Q: A tryptophan, flanked by glutamates along a helix, stands out at this site on the DUF559 domain-containing protein from Lactobacillaceae. What suits it and its neighbours?

The target sequence is: MQEIELSERQQLIYSEIVWEAIGPQMMDVGLDALLISEDPNRKIPPRTERTKYEQMFHIMFPTLQQQVVFGTGKGGYEKYWSKKYTADFYDSKEKIDYEIDGPEHESGKHYLKDKIRDIALWQVYGISVCRYTNKQIDDMVKKRIIEVFPDEEVKKCRN

The starting minibinder, 76 residues long, is: MRRRRRLSKEERKEILSFMIEYLEIRIPFLERVLKIFRGDEDKDKDGVIKRRIKKIAFFIVSDSFQLKFLKRLLRQ

Folding the sequences together gives this model.
Amino acid sequence: MQEIELSERQQLIYSEIVWEAIGPQMMDVGLDALLISEDPNRKIPPRTERTKYEQMFHIMFPTLQQQVVFGTGKGGYEKYWSKKYTADFYDSKEKIDYEIDGPEHESGKHYLKDKIRDIALWQVYGISVCRYTNKQIDDMVKKRIIEVFPDEEVKKCRN
Amino acid sequence: MRRRRRLSKEERKEILSFMIEYLEIRIPFLERVLKIFRGDEDKDKDGVIKRRIKKIAFFIVSDSFQLKFLKRLLRQ
Repeated sequence: MQEIELSERQQLIYSEIVWEAIGPQMMDVGLDALLISEDPNRKIPPRTERTKYEQMFHIMFPTLQQQVVFGTGKGGYEKYWSKKYTADFYDSKEKIDYEIDGPEHESGKHYLKDKIRDIALWQVYGISVCRYTNKQIDDMVKKRIIEVFPDEEVKKCRN
Repeated sequence: MRRRRRLSKEERKEILSFMIEYLEIRIPFLERVLKIFRGDEDKDKDGVIKRRIKKIAFFIVSDSFQLKFLKRLLRQ
């Protein structure tokens, strides 16, 4: 297993992405507590439940559609064990569903259900499912940072 | 569980102080990162750097405004 090395500059960028992924949630909790303390009947809108890694992926790949619902059609519950499935991130041009699996998926508990889901998306829509662990997402974000913010230490000038 | 409870004066002060301290660290950090993004703008291939610049600038403005508001709340 190889760790992706970031320069000091690239590490600052990575830290900003992590802070963006989790920092607003902390501020939202504090703000909600303050507002409720002044008016206990105040309506607080629901907050997003995306994980840290889902948020980091979104930040670095913002053009992908999020939370796209696909119905399984007539008889779908019997064939595919659900009337619908939701894609975490969807690329409509390539017809790819990007799924970010948490640690419980790494244990293999959902293997059969995931296979039925992937079959349903392929059979009904021609959608390919790509599954990633949190570690893989973290690596993808680091690689994207290197791609977008390459270090340039050579003054170039050359002959 | 309960109904939502009022915070004590000390609890409220604690929350406000934490949020203020967080923003006072975050704002200069974002300004430094914004400088990095602007230095790389000419290398932007897919508009990623441009979108990050706009978003970080928004965060700095939004955080600065929120910091001012929270400081006012802390003074009562």

A: Every structure and binding outcome here comes from computation, with nothing measured. Each candidate is compared with the parent sequence, meaning the best design so far.

Q: What does the swap D40K do in binder helix 1?

A: D40 has no reliable contacts, because the starting binder cannot be placed confidently on the target. Predicted affinity falls. The pose stays uncertain, so contacts cannot explain the cost of reversing this charge.

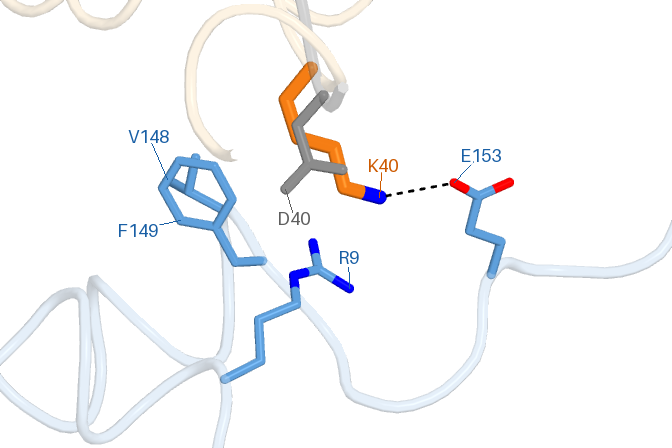
D40K near target R9, V148 and F149, with the old side chain gray, the new one orange and target residues blue. Throughout, dashed lines are the polar contacts of just the one model drawn; a bond that most other predictions lack is treated as absent in the text.

Q: And Y22K with F37D, both in helix 1?

A: Neither ring has a dependable partner to begin with. Predicted affinity decreases, and placement remains unsettled. Trading two aromatics for charges may remove useful nonpolar surface, but their effects cannot be separated.

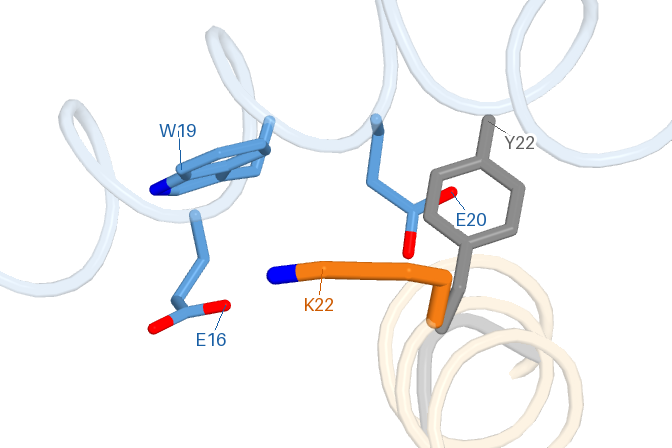
Y22K beside target E16, W19 and E20, with the old binder laid onto the new pose.

Q: What about R4G, in the binder's opening loop?

A: R4 has no trustworthy contacts either. Predicted affinity is about the same without its side chain, and the pose is still unresolved.

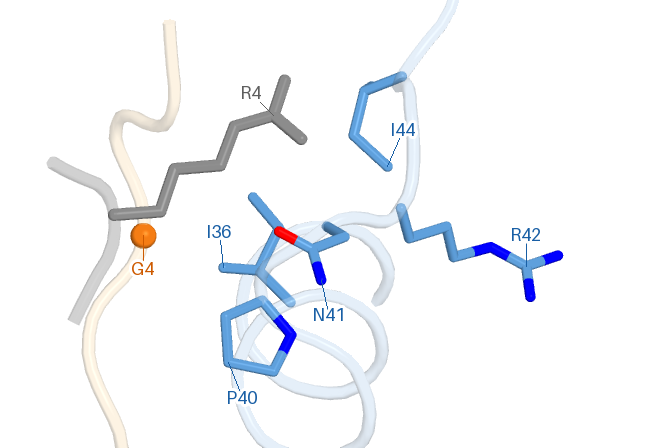
R4G with target I36, P40 and R42.

Q: How do V48N and I49F fare in helix 2?

A: The partners of V48 and I49 are uncertain. Predicted affinity hardly moves, and no clear pose emerges. The starting design remains the parent sequence.

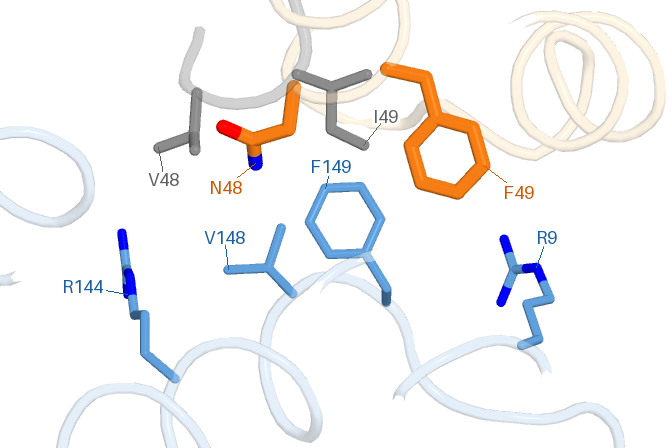
V48N and I49F near target R9, R144, V148 and F149.

Q: What happens with I15L in helix 1 and V48W in helix 2?

A: Neither old residue can be assigned a contact. Predicted affinity rises sharply, and the binder takes a defined pose. L15 rests against target A33 and L34, while W48 lies on target M60 and hydrogen-bonds to the backbone of target I59. Tryptophan offers both a broad ring and an NH donor, which could anchor the helix, though the credit belongs to the pair. Both swaps carry forward.

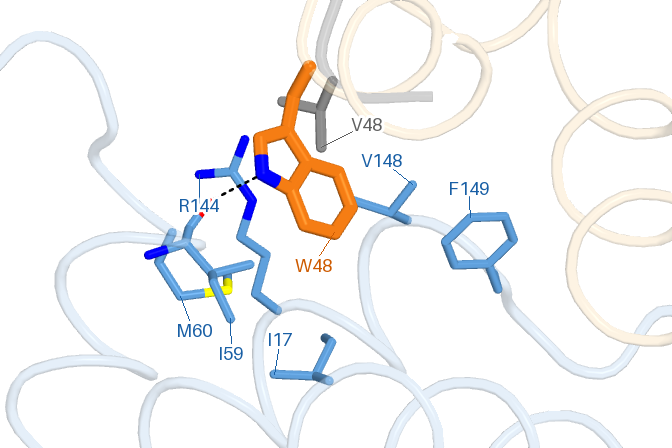
V48W among target I17, I59, M60, R144, V148 and F149.

Q: What comes of R12Q and L23I in helix 1?

A: R12 forms a salt bridge with target E38, and L23 touches target M27. Predicted affinity holds roughly steady. Q12 meets target L34 and S37, and I23 keeps target M27. Binder L7 gains a backbone hydrogen bond to target S37 as binder R4 loses its contacts, so gains and losses may cancel. Neither swap is kept.

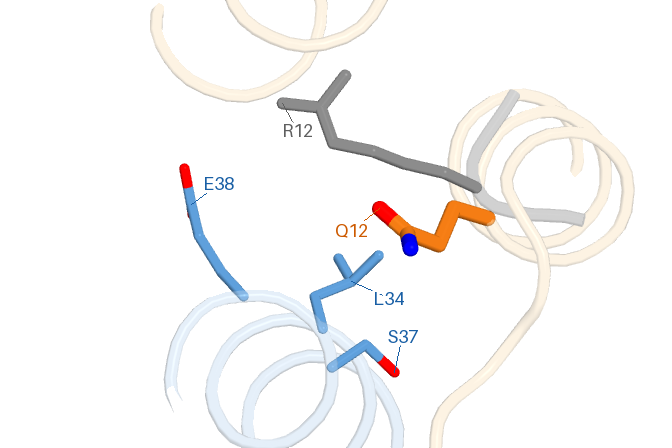
R12Q beside target L34, S37 and E38.

Q: And L30F in helix 1 with K55R in helix 2?

A: L30 sits against target W19, while K55 only grazes target E20. Predicted affinity falls. F30 reaches target E16 and W19, and R55 makes a salt bridge with target E20, but binder W48 loses its hydrogen bond and binder R52 leaves target I59. The larger side chains may shift helix 2 from a better position.

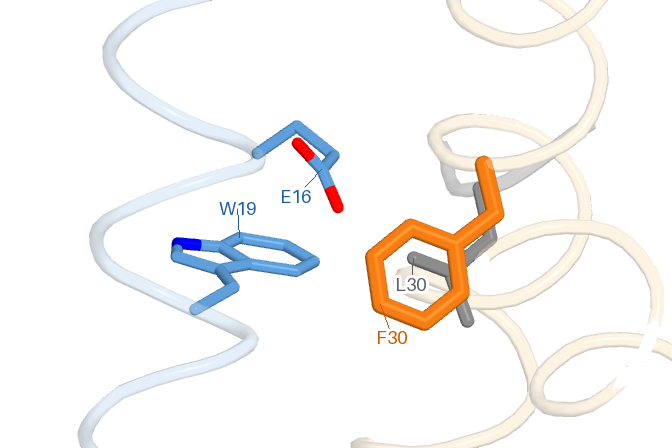
L30F next to target E16 and W19.

Q: How does a candidate with R26F in helix 1 and W48F compare?

A: R26 leans on target W19, and W48 engages target M60 and the I59 backbone. Here predicted affinity decreases. F26 still meets target W19, and F48 touches target M60 and V148, but phenylalanine cannot donate the hydrogen bond. That loss is a plausible cause, although R26F may contribute.

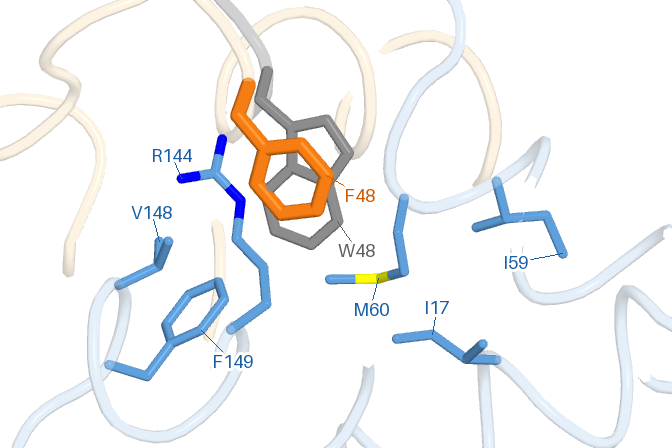
W48F among target I17, I59, M60 and V148.

Q: What about R4Y and R6I in the opening loop?

A: R4 touches target I36 and P40 and hydrogen-bonds to the target backbone at P40 and R42. R6 also contacts target P40. There is little change in predicted affinity. Y4 hydrogen-bonds to target D32, and I6 lies along target I36, S37 and P40. The loop seems to have comparable ways of settling, and the parent sequence stays.

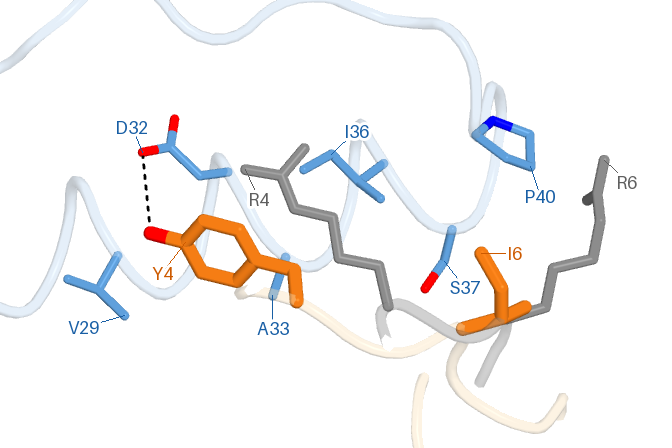
R4Y and R6I near target D32, I36, S37 and P40, with the old binder laid onto the new pose.

Q: What does L15Q do on its own?

A: L15, in helix 1, covers target A33 and L34. Predicted affinity falls. Q15 retains only target L34, and a new salt bridge from binder K55 to target E20 does not compensate. A polar amide probably suits this nonpolar patch less well than leucine.

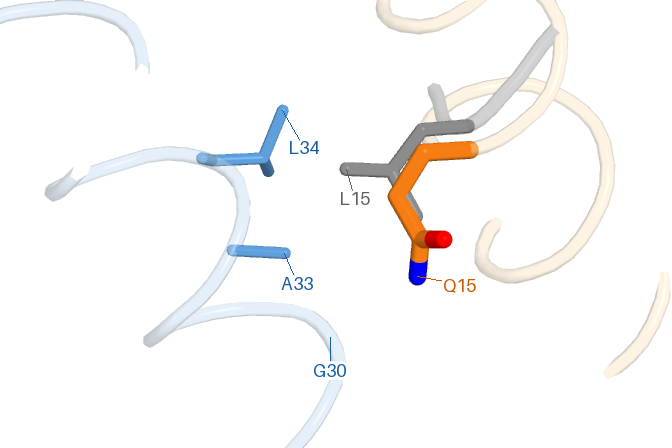
L15Q beside target G30, A33 and L34.

Q: And R51W in helix 2?

A: R51 rests on target P62. With this swap, predicted affinity increases. W51 spans target I59 and P62, and binder W48 also reaches that proline. An aromatic face likely fits against the proline ring better than a flexible, charged chain does. R51W joins the parent sequence.

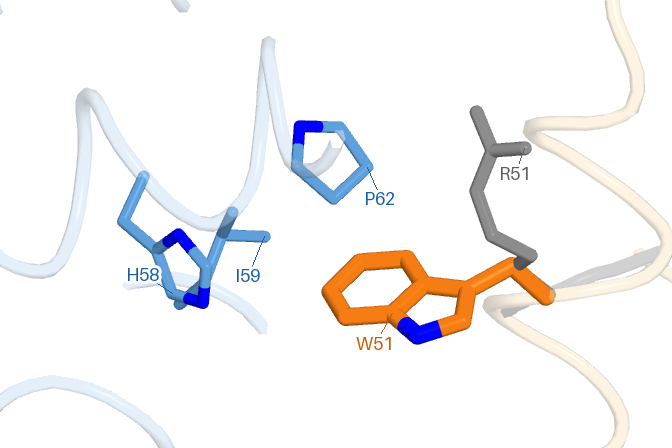
R51W with target H58, I59 and P62.

Q: What follows from R32Q and V33I in helix 1?

A: Both old residues touch target L12, and V33 also meets target E16. Predicted affinity decreases. I33 keeps its partners, but Q32 scarcely reaches target L12, binder F29 loses that leucine, and binder L30 loses target W19. Packing along the helix appears to loosen, through either swap or both.

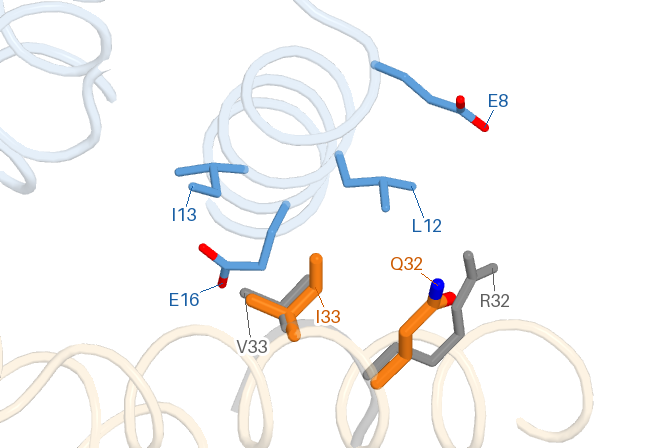
R32Q and V33I near target E8, L12, I13 and E16.

Q: How about M19L and R26L, in the same helix?

A: M19 contacts target M27, G30 and L31, and R26 lies against target W19. Predicted affinity rises. L19 keeps target M27 and G30, L26 stays on target W19, and binder F59 gains target P24, while binder W48 leaves target P62. The contacts do not clearly explain the gain. Leucines may cover these nonpolar surfaces with less flexibility to lose, but neither swap is isolated. Both enter the parent sequence.

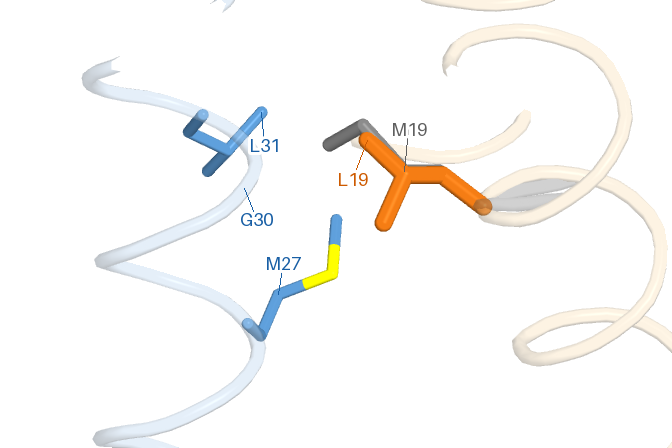
M19L beside target M27, G30 and L31.

Q: What do F29L in helix 1 and K55T in helix 2 change?

A: F29 spreads over target L12, S15 and E16, while K55 just brushes target E20. Predicted affinity stays about level. Both new residues make only faint contact, but binder Y22 gains target W19 and M26, and binder V33 gains target I13. That repacking may offset the lost ring. The candidate is set aside.

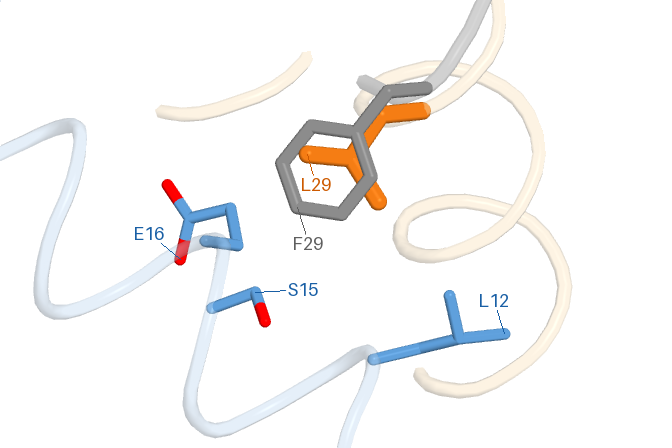
F29L next to target L12, S15 and E16.

Q: And R2S in the opening loop with W51Y?

A: R2 has no lasting partner, and W51 covers target I59 and P62. Predicted affinity is essentially unchanged. S2 is likewise unattached, and Y51 holds only target P62, suggesting that a ring against the proline matters more than reaching target I59. The parent sequence keeps R2 and W51.

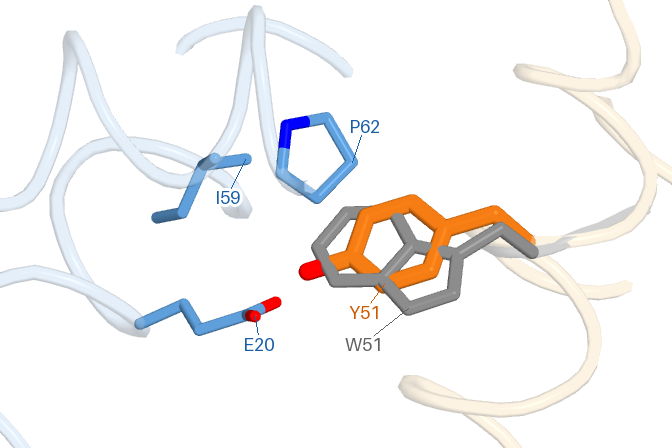
W51Y with target E20, I59 and P62.

Q: Where do D40E in helix 1 and I56L in helix 2 lead?

A: D40 forms a salt bridge with target R9 and touches target F149, while I56 meets target E16. Predicted affinity barely shifts. E40 and L56 keep all those contacts, probably because each preserves the old chemistry. Neither is adopted.

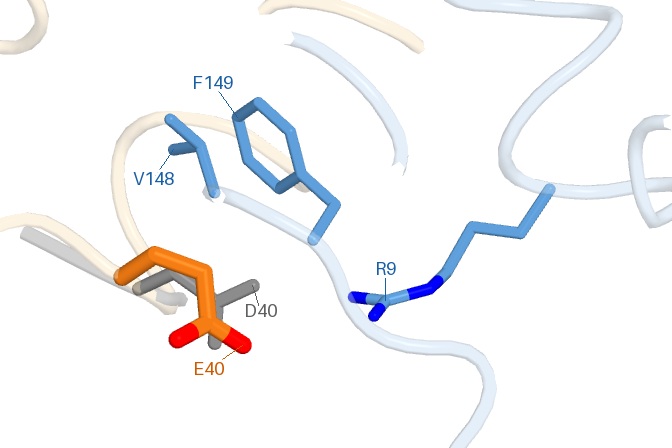
D40E near target R9, V148 and F149.

Q: What about R32L in helix 1 with L70D in helix 2?

A: R32 rests on target L12, and L70 lightly skims target M27, L31 and L34. Predicted affinity falls steeply, and the binder can no longer be placed with confidence. Aspartate may bring an unpaired charge to a nonpolar patch or destabilize the binder's helices, but R32L could share the blame.

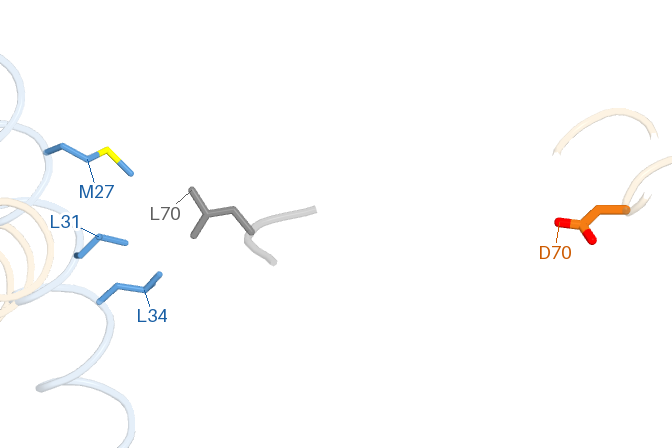
L70D near target M27, L31 and L34, with the variant laid onto the earlier design's pose.

Q: Which design comes out best overall?

A: It is the one carrying I15L, M19L, R26L, V48W and R51W. Its predicted affinity increases greatly over the start, and its interface is modelled with confidence.

Its sequence is: MRRRRRLSKEERKELLSFLIEYLEILIPFLERVLKIFRGDEDKDKDGWIKWRIKKIAFFIVSDSFQLKFLKRLLRQ

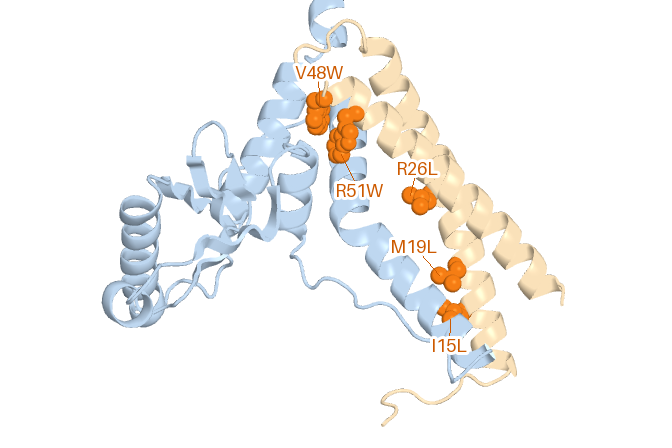
The whole final complex, with the target pale blue, the binder pale orange and side chains that differ from the start as orange spheres.

Q: So what does this target want from a binder?

A: The predictions favor a long nonpolar face on helix 1. Binder L15, L16, L19 and L23 cover the patch formed by target M27, G30 and L34. Target W19 is surrounded by binder L26, L30 and, from helix 2, F59, with a hydrogen bond from binder Y22. Farther along, binder I36 and F37 meet target I13 and F149.

On helix 2, they favor tryptophan at 48, which combines packing on target M60 with a hydrogen bond to the target backbone, and an aromatic at 51 against target P62, where tyrosine seems to serve too. Complementary charges complete the modelled interface. Binder R12 pairs with target E38, an acid at binder 40 with target R9, binder K43 with target E152, binder D46 with target R144, and binder R52 with target E16 and E20.

The opening loop appears tolerant. The predictions disfavor glutamine at binder 15 and lysine at 40. Paired swaps also caution, less decisively, against charges at binder 22, 37 or 70, replacing R32, and added bulk that disturbs the W48 hydrogen bond.